# Nanobody variants against Aquifex aeolicus ThiD

Our target was hydroxymethylpyrimidine/phosphomethylpyrimidine kinase (ThiD) from Aquifex aeolicus.

Target sequence: MIALSIAGFDNSGGAGTLADIRTFKHFGIYGVAVITALAVQNTQKVYEVFPIPPDVVKEELKAIFEDFPIKGVKIGMLANKEIAEVVYETLKSKKTNFIVLDPVFRSKSGRELLSEEGVEFLKSEFIKIVDLITPNVPEAEILCGEEIKSLEDVKNCAQKIYSLGAKSVLIKGGHLKGNYAIDILYDGKSFYEFKAPKIAGKTPRGTGCVYSSAILANYLRHKDLIKAIKTAKDFITEAIKNSKKLGKGYEIMDF

Starting nanobody, numbered sequentially like the target: EVQLVESGGRLVRTGGSLRLSCAASGFTFDIFAMGWFRQAPGKEREVVALIYRSGGFTWHADFVKGRFTISRDNAKNTVYLQMNSLKPEDTAVYYCAADYSGWWFDHWGQGTQVTVSS

The two are predicted to dock like this:
Amino acid sequence: MIALSIAGFDNSGGAGTLADIRTFKHFGIYGVAVITALAVQNTQKVYEVFPIPPDVVKEELKAIFEDFPIKGVKIGMLANKEIAEVVYETLKSKKTNFIVLDPVFRSKSGRELLSEEGVEFLKSEFIKIVDLITPNVPEAEILCGEEIKSLEDVKNCAQKIYSLGAKSVLIKGGHLKGNYAIDILYDGKSFYEFKAPKIAGKTPRGTGCVYSSAILANYLRHKDLIKAIKTAKDFITEAIKNSKKLGKGYEIMDF
Amino acid sequence: EVQLVESGGRLVRTGGSLRLSCAASGFTFDIFAMGWFRQAPGKEREVVALIYRSGGFTWHADFVKGRFTISRDNAKNTVYLQMNSLKPEDTAVYYCAADYSGWWFDHWGQGTQVTVSS
């Protein structure tokens, strides 16, 4: 079973393609990668992000798909519209079992990680080939065009994102309740809740990357989306709890 | 540099009131949900109250319901905890925390000590 990570390269190892491949390996999935951007960073700071030329991304994709029987794809940072177009055109012509999109638009510090034109392309075209999209609350607001202030808003937003073309929508942190991290899945028919304790005093990097990659890996193992998300949620919760300050800044999930 | 700085913790008598403030800097405050946590000696850190980014939705733990009120002022980059009818059991270090994703708290303050005497 082989999975492809299409994401940026975080040279600190906490997020991006390195985190995705480590996550796939943890669940017994052989991982291959196509990098979309080089991020010069450490656990304290992102210094610069260099998008990979779109033609190079296209050649990376060609090299991987001509050699490997890719069963699932996890997509993270796309950097710009041109890269998003190359990825979209390649994937729409391929038969894979499952495509997970982690819609990475901006960093926590506000750095743009997908251009405005790229976001519009994602919403209008790219999303239509996606089996599961995993936005956090701010990313969901961008996708649905509405502010989320309640559980009802989360559900309405999930349905709007589904109507754009994603086959299922998992909004991460969609319900503000107690000491729990609660995610809401809409699969086109029903809503599901996934909850785990929030872990106080830890701020590890790469939680979105690890979670989405763990969902893909477990979906490929079990072919049951609900089970895959539950397993991934439990895993990420434990990984955050056990994260380590390996550098001077944010913790890293070391698994 | 991201900072969350709590203030207003002090010694107060049972039945008294206290207002905590948490000043935020180094990030875009109004896109974060905020929370107050507390930790008494020998106990795990526990959530006290949460507030959504716009301030339109709040949640309070049962052990403080009706006594504590979380609020925020996005223009001042500040979250507050109004604490009324204080009990000795409320003695703890109080921490504010910021949650960007709606999922995990990304930033934590250093804490401010609240002591409630008989």

Every structure and outcome here came from comparing predicted interfaces, and none was measured.

Step 1. We began with L50Y+W103M. The binder's L50, in CDR2, rested against target L176, while W103, in CDR3, lay among target residues including K172, Y211 and I236 and hydrogen-bonded to D183. Due to these swaps, the predicted interaction was undermined. The variant could not be placed reliably, and neither swap could be blamed alone. The starting design remained the parent sequence.

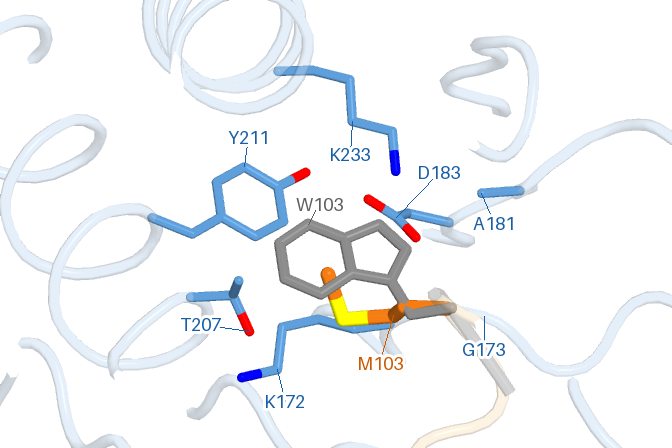
W103M is shown near target K172, D183 and Y211, with the old side chain gray, the new one orange and target residues blue. Only one of the repeated predictions is pictured each time, with dashes for its possible hydrogen bonds; the text counts only contacts that most of the models share.

Step 2. Next came W59Q+Y100I. In CDR2, W59 leaned on target K177 and G178, and in CDR3, Y100 met target K108 and P138. Given this pair, the binder was expected to bind worse. No trustworthy pose emerged, though losing either broad aromatic surface may have mattered. The parent sequence stood.

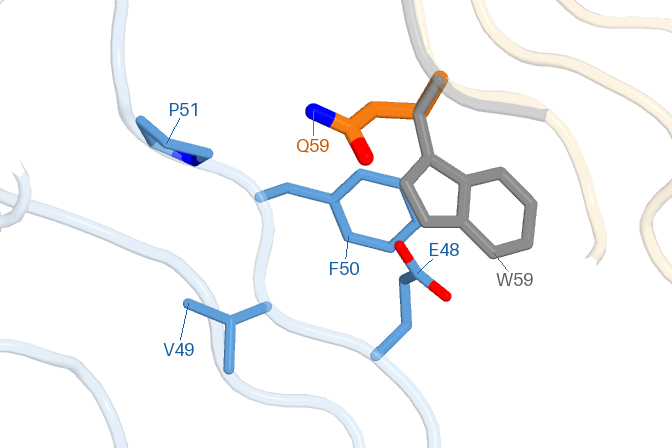
W59Q is shown with target E48, V49, F50 and P51, the old binder overlaid on the new pose.

Step 3. S101E+W103F changed two CDR3 residues. S101 touched target N136 and shared a backbone hydrogen bond with V137, while W103 sat among target K172, D183 and Y211. When these swaps were applied, binding was predicted to strengthen. E101 formed a salt bridge with target K172, and F103 lay against K172 and D183. Elsewhere, binder Y52 gained a hydrogen bond to the backbone of target G173. The charge pairing, the smaller ring or both may have helped, and this became the parent sequence.

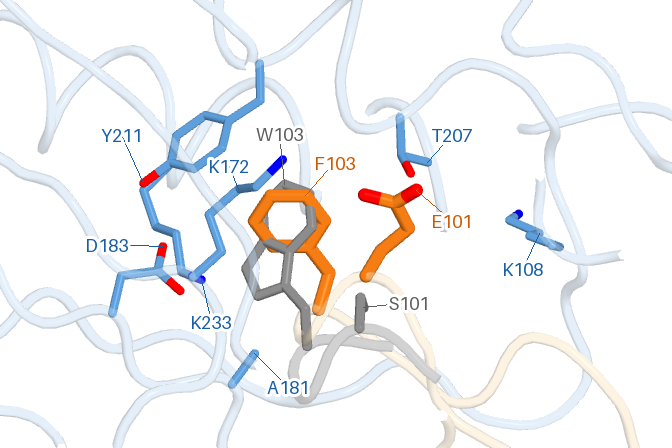
S101E+W103F is shown with target residues including K108, K172, D183 and Y211.

Step 4. Y52F removed the hydroxyl from a CDR2 tyrosine that touched target V137 and L176 and hydrogen-bonded to the G173 backbone. The computed result was much weaker binding, and the swap was dropped. There was no dependable structure to inspect, but since the ring remained, the hydroxyl had probably anchored CDR2 to that target loop.

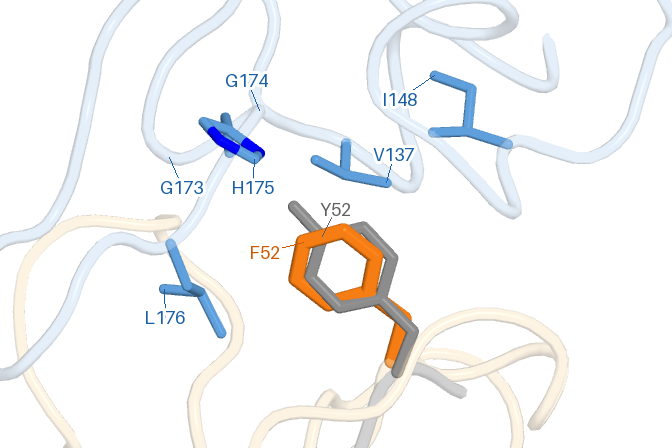
Y52F is shown with target V137, I148 and G173 through L176.

Step 5. G102S added a small polar side chain to a CDR3 glycine that only grazed target K172, G173 and K198. Due to this swap, the modelled interaction was severely undermined, so glycine stayed. The complex was uncertain. Perhaps there was no room for a side chain, or the loop needed backbone angles that glycine adopts most easily.

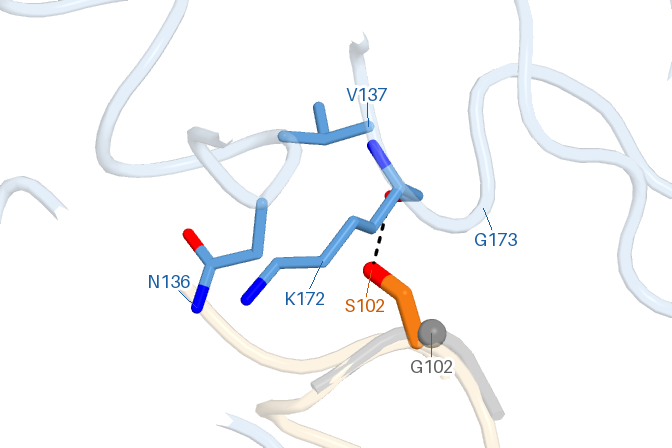
G102S is shown with target N136, V137, K172 and G173.

Step 6. Y100D put a short acid in place of the ring lying against target K108 and P138, at a position whose backbone hydrogen-bonded to target N136. Given this swap, the binder was predicted to bind far worse, and Y100 was retained. The aspartate's contacts were unknown. A need for the ring would fit both this result and step 2.

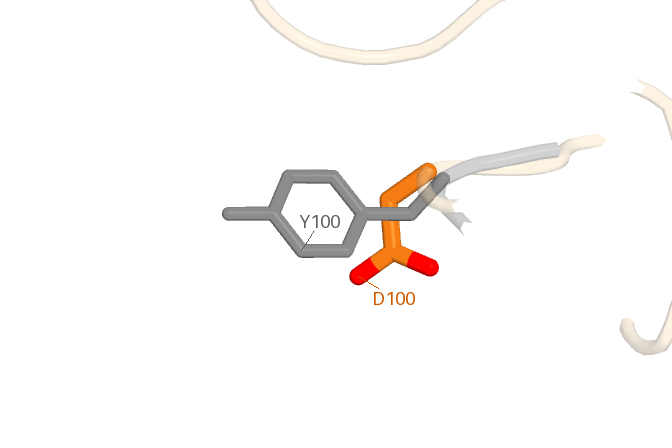
Y100D is shown with the old binder overlaid on the new pose and no target residue near enough to draw.

Step 7. G102T returned to the glycine that skirted target K172, G173 and K198. When threonine was introduced, binding was expected to weaken sharply, and the parent sequence was kept. No reliable pose was found. Serine and threonine together suggested that this position tolerated little besides glycine, however light its contacts looked.

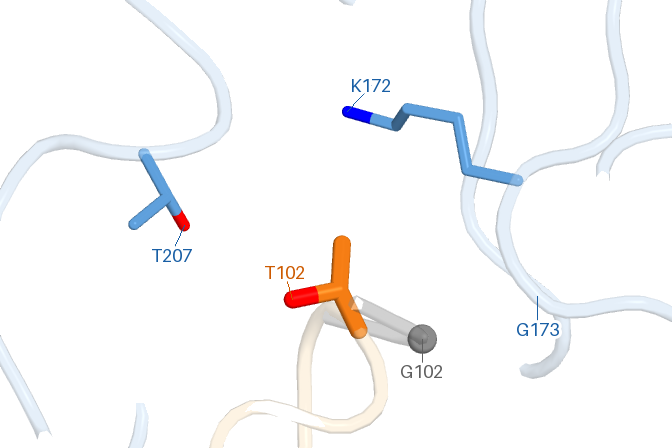
G102T is shown with target K172, G173 and T207.

Step 8. W104F reduced the size of a CDR3 aromatic that rested on T207 and I240, both in target helices. The computation gave tighter binding. F104 kept those partners and also reached target loop residues T203 and P204, so the smaller ring may have settled better between loop and helices. In CDR2, F57 gained a backbone hydrogen bond with target K149 and contact with L151. The swap joined the parent sequence.

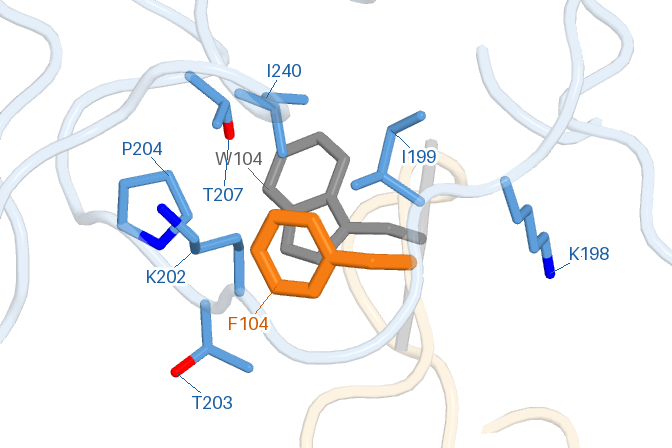
W104F is shown with target residues including T203, P204, T207 and I240.

Step 9. W59A left only a methyl group where tryptophan had covered target L176, K177 and G178. Due to this swap, the predicted interaction was greatly undermined. A59 reached only L176, and binder F57 lost its backbone bond with target K149. New polar contacts elsewhere, including a salt bridge from binder E101 to target K108, apparently could not compensate. W59 stayed.

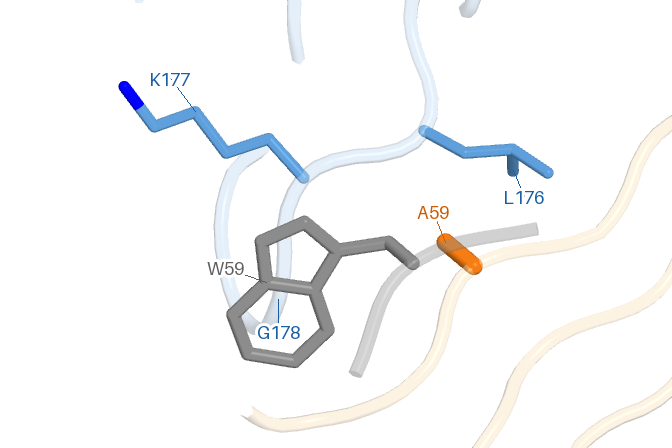
W59A is shown with target L176, K177 and G178.

Step 10. I51V+F103S altered both CDR2 and CDR3. I51 merely brushed target L176, whereas F103 by now nestled against target T207, Y211, I236 and I240. Given these swaps, the binder was expected to bind much worse, and neither was kept. Its placement was unresolved. Putting a small polar serine against that largely hydrophobic patch seemed the likelier cause, though the swaps were not separated.

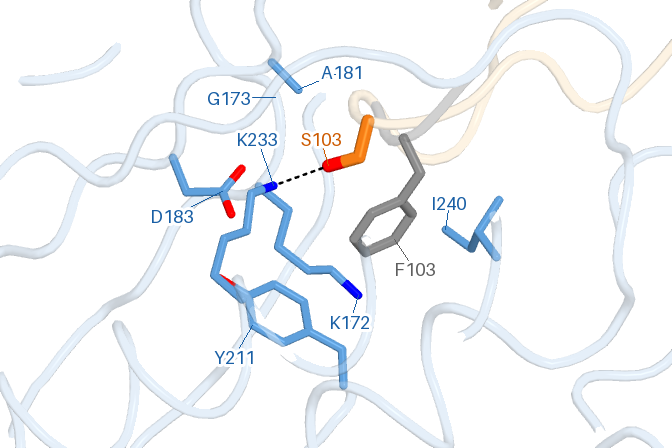
F103S is shown with target residues including K172, D183, Y211 and I240.

Step 11. Then came F32Y+F57E. F32, in CDR1, scarcely reached target K108, while F57 lay across target K149, S150, L151 and L176. When the pair was applied, binding was predicted to strengthen greatly. Y32 hydrogen-bonded to the backbone of target K108. E57 kept the backbone bond with target K149 and the contact with S150, and added a hydrogen bond to the L151 backbone. Exposed target backbone plausibly suited these polar groups, although neither swap could take sole credit. Both entered the parent sequence.

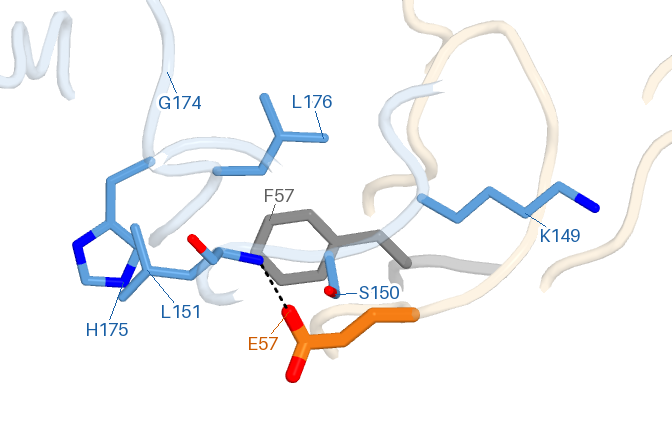
F57E is shown with target K149 through L151 and G174 through L176.

Step 12. Y32F+I51Y removed the hydroxyl from Y32, which bonded to the backbone of target K108, and enlarged I51, which hardly met target L176. The computed outcome was far weaker binding, so the parent sequence stood. Without a credible pose, the cause remained open: the lost hydrogen bond, crowding of CDR2 by the new tyrosine, or both.

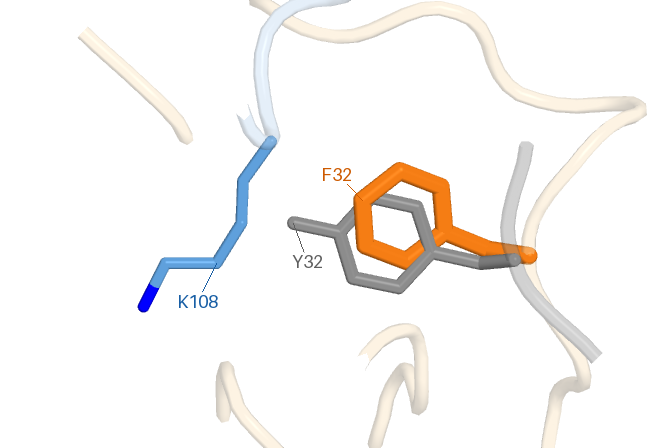
Y32F is shown with target K108.

Step 13. S54W placed a large ring at a CDR2 serine that hydrogen-bonded to target E141 and touched E147 and K149. Due to this swap, the modelled interaction was undermined. W54 kept all those contacts and also pressed against E141, so the local picture did not explain the result. Binder Y32 lost its bond to target K108, hinting at a cost elsewhere. Serine was retained.

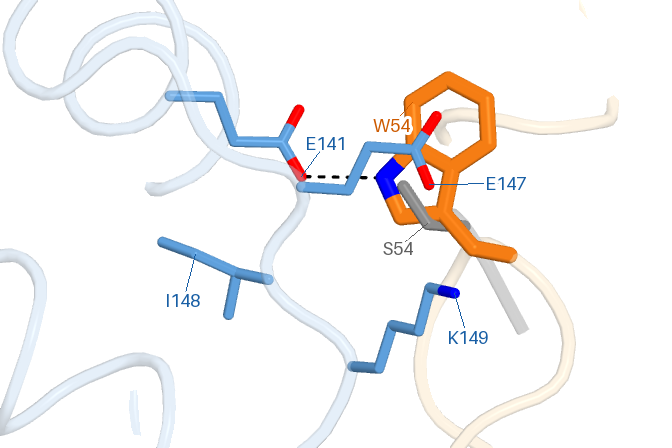
S54W is shown with target E141, E147, I148 and K149.

Step 14. A33W+E101N changed a CDR1 alanine that sat against target L176 and a CDR3 glutamate that now only skimmed target N136, K172 and T207. Given this pair, the binder was predicted to bind far worse, and both swaps were discarded. The arrangement could not be established. Excess bulk beside target L176 was one possible reason, and lost negative charge near K172 was another.

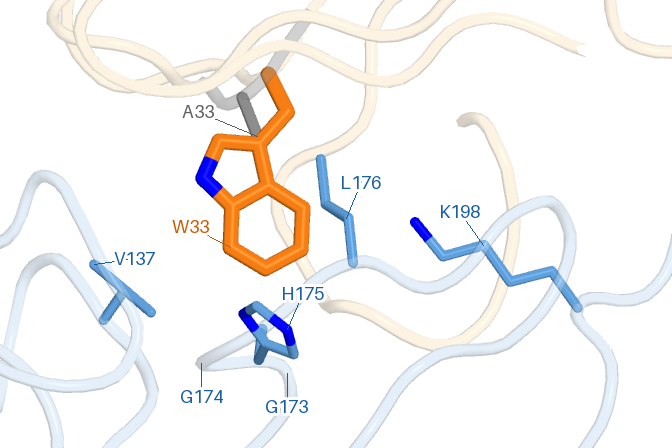
A33W is shown with target V137, G173 through L176 and K198.

The best design overall came from step 11. It carried F32Y+F57E+S101E+W103F+W104F and was predicted to bind far better than the start.

Its sequence was: EVQLVESGGRLVRTGGSLRLSCAASGFTFDIYAMGWFRQAPGKEREVVALIYRSGGETWHADFVKGRFTISRDNAKNTVYLQMNSLKPEDTAVYYCAADYEGFFFDHWGQGTQVTVSS

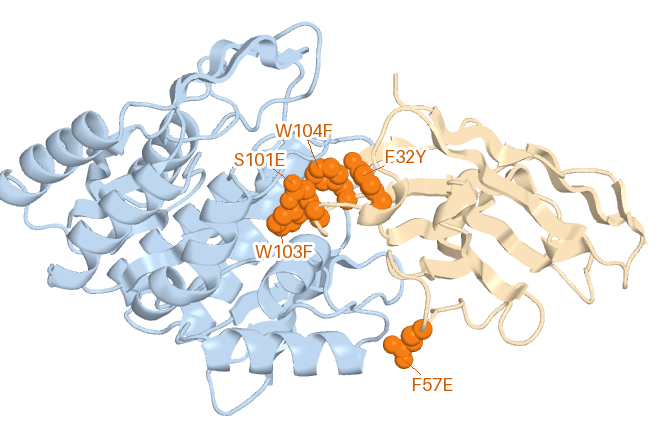
The whole final complex is shown with the target pale blue, the binder pale orange and side chains that differ from the start as orange spheres.

So what did this target want from a binder? In CDR3, the predictions favored aromatic rings: Y100 against target K108 and P138, F103 against Y211 and I236 in the target's helices, and F104 between target P204 and I240. Phenylalanine outranked tryptophan on its own at binder position 104, but at 103 it was introduced only alongside E101. Acidic side chains flanked these rings, with binder D99 and D106 pairing with target K198 and K108, although neither was varied.

In the other loops, the predictions favored broad coverage of target K177 and G178 by binder W59, along with polar groups able to reach target backbone. These were the hydroxyl of binder Y52 and, as a pair, Y32 and E57.

The predictions argued against adding a side chain at binder G102, putting tryptophan at S54, or stripping the rings from W59 and Y100. With less certainty, because those swaps came in pairs, they also disfavored bulk at binder positions 33 and 51 and a nonaromatic residue at 103.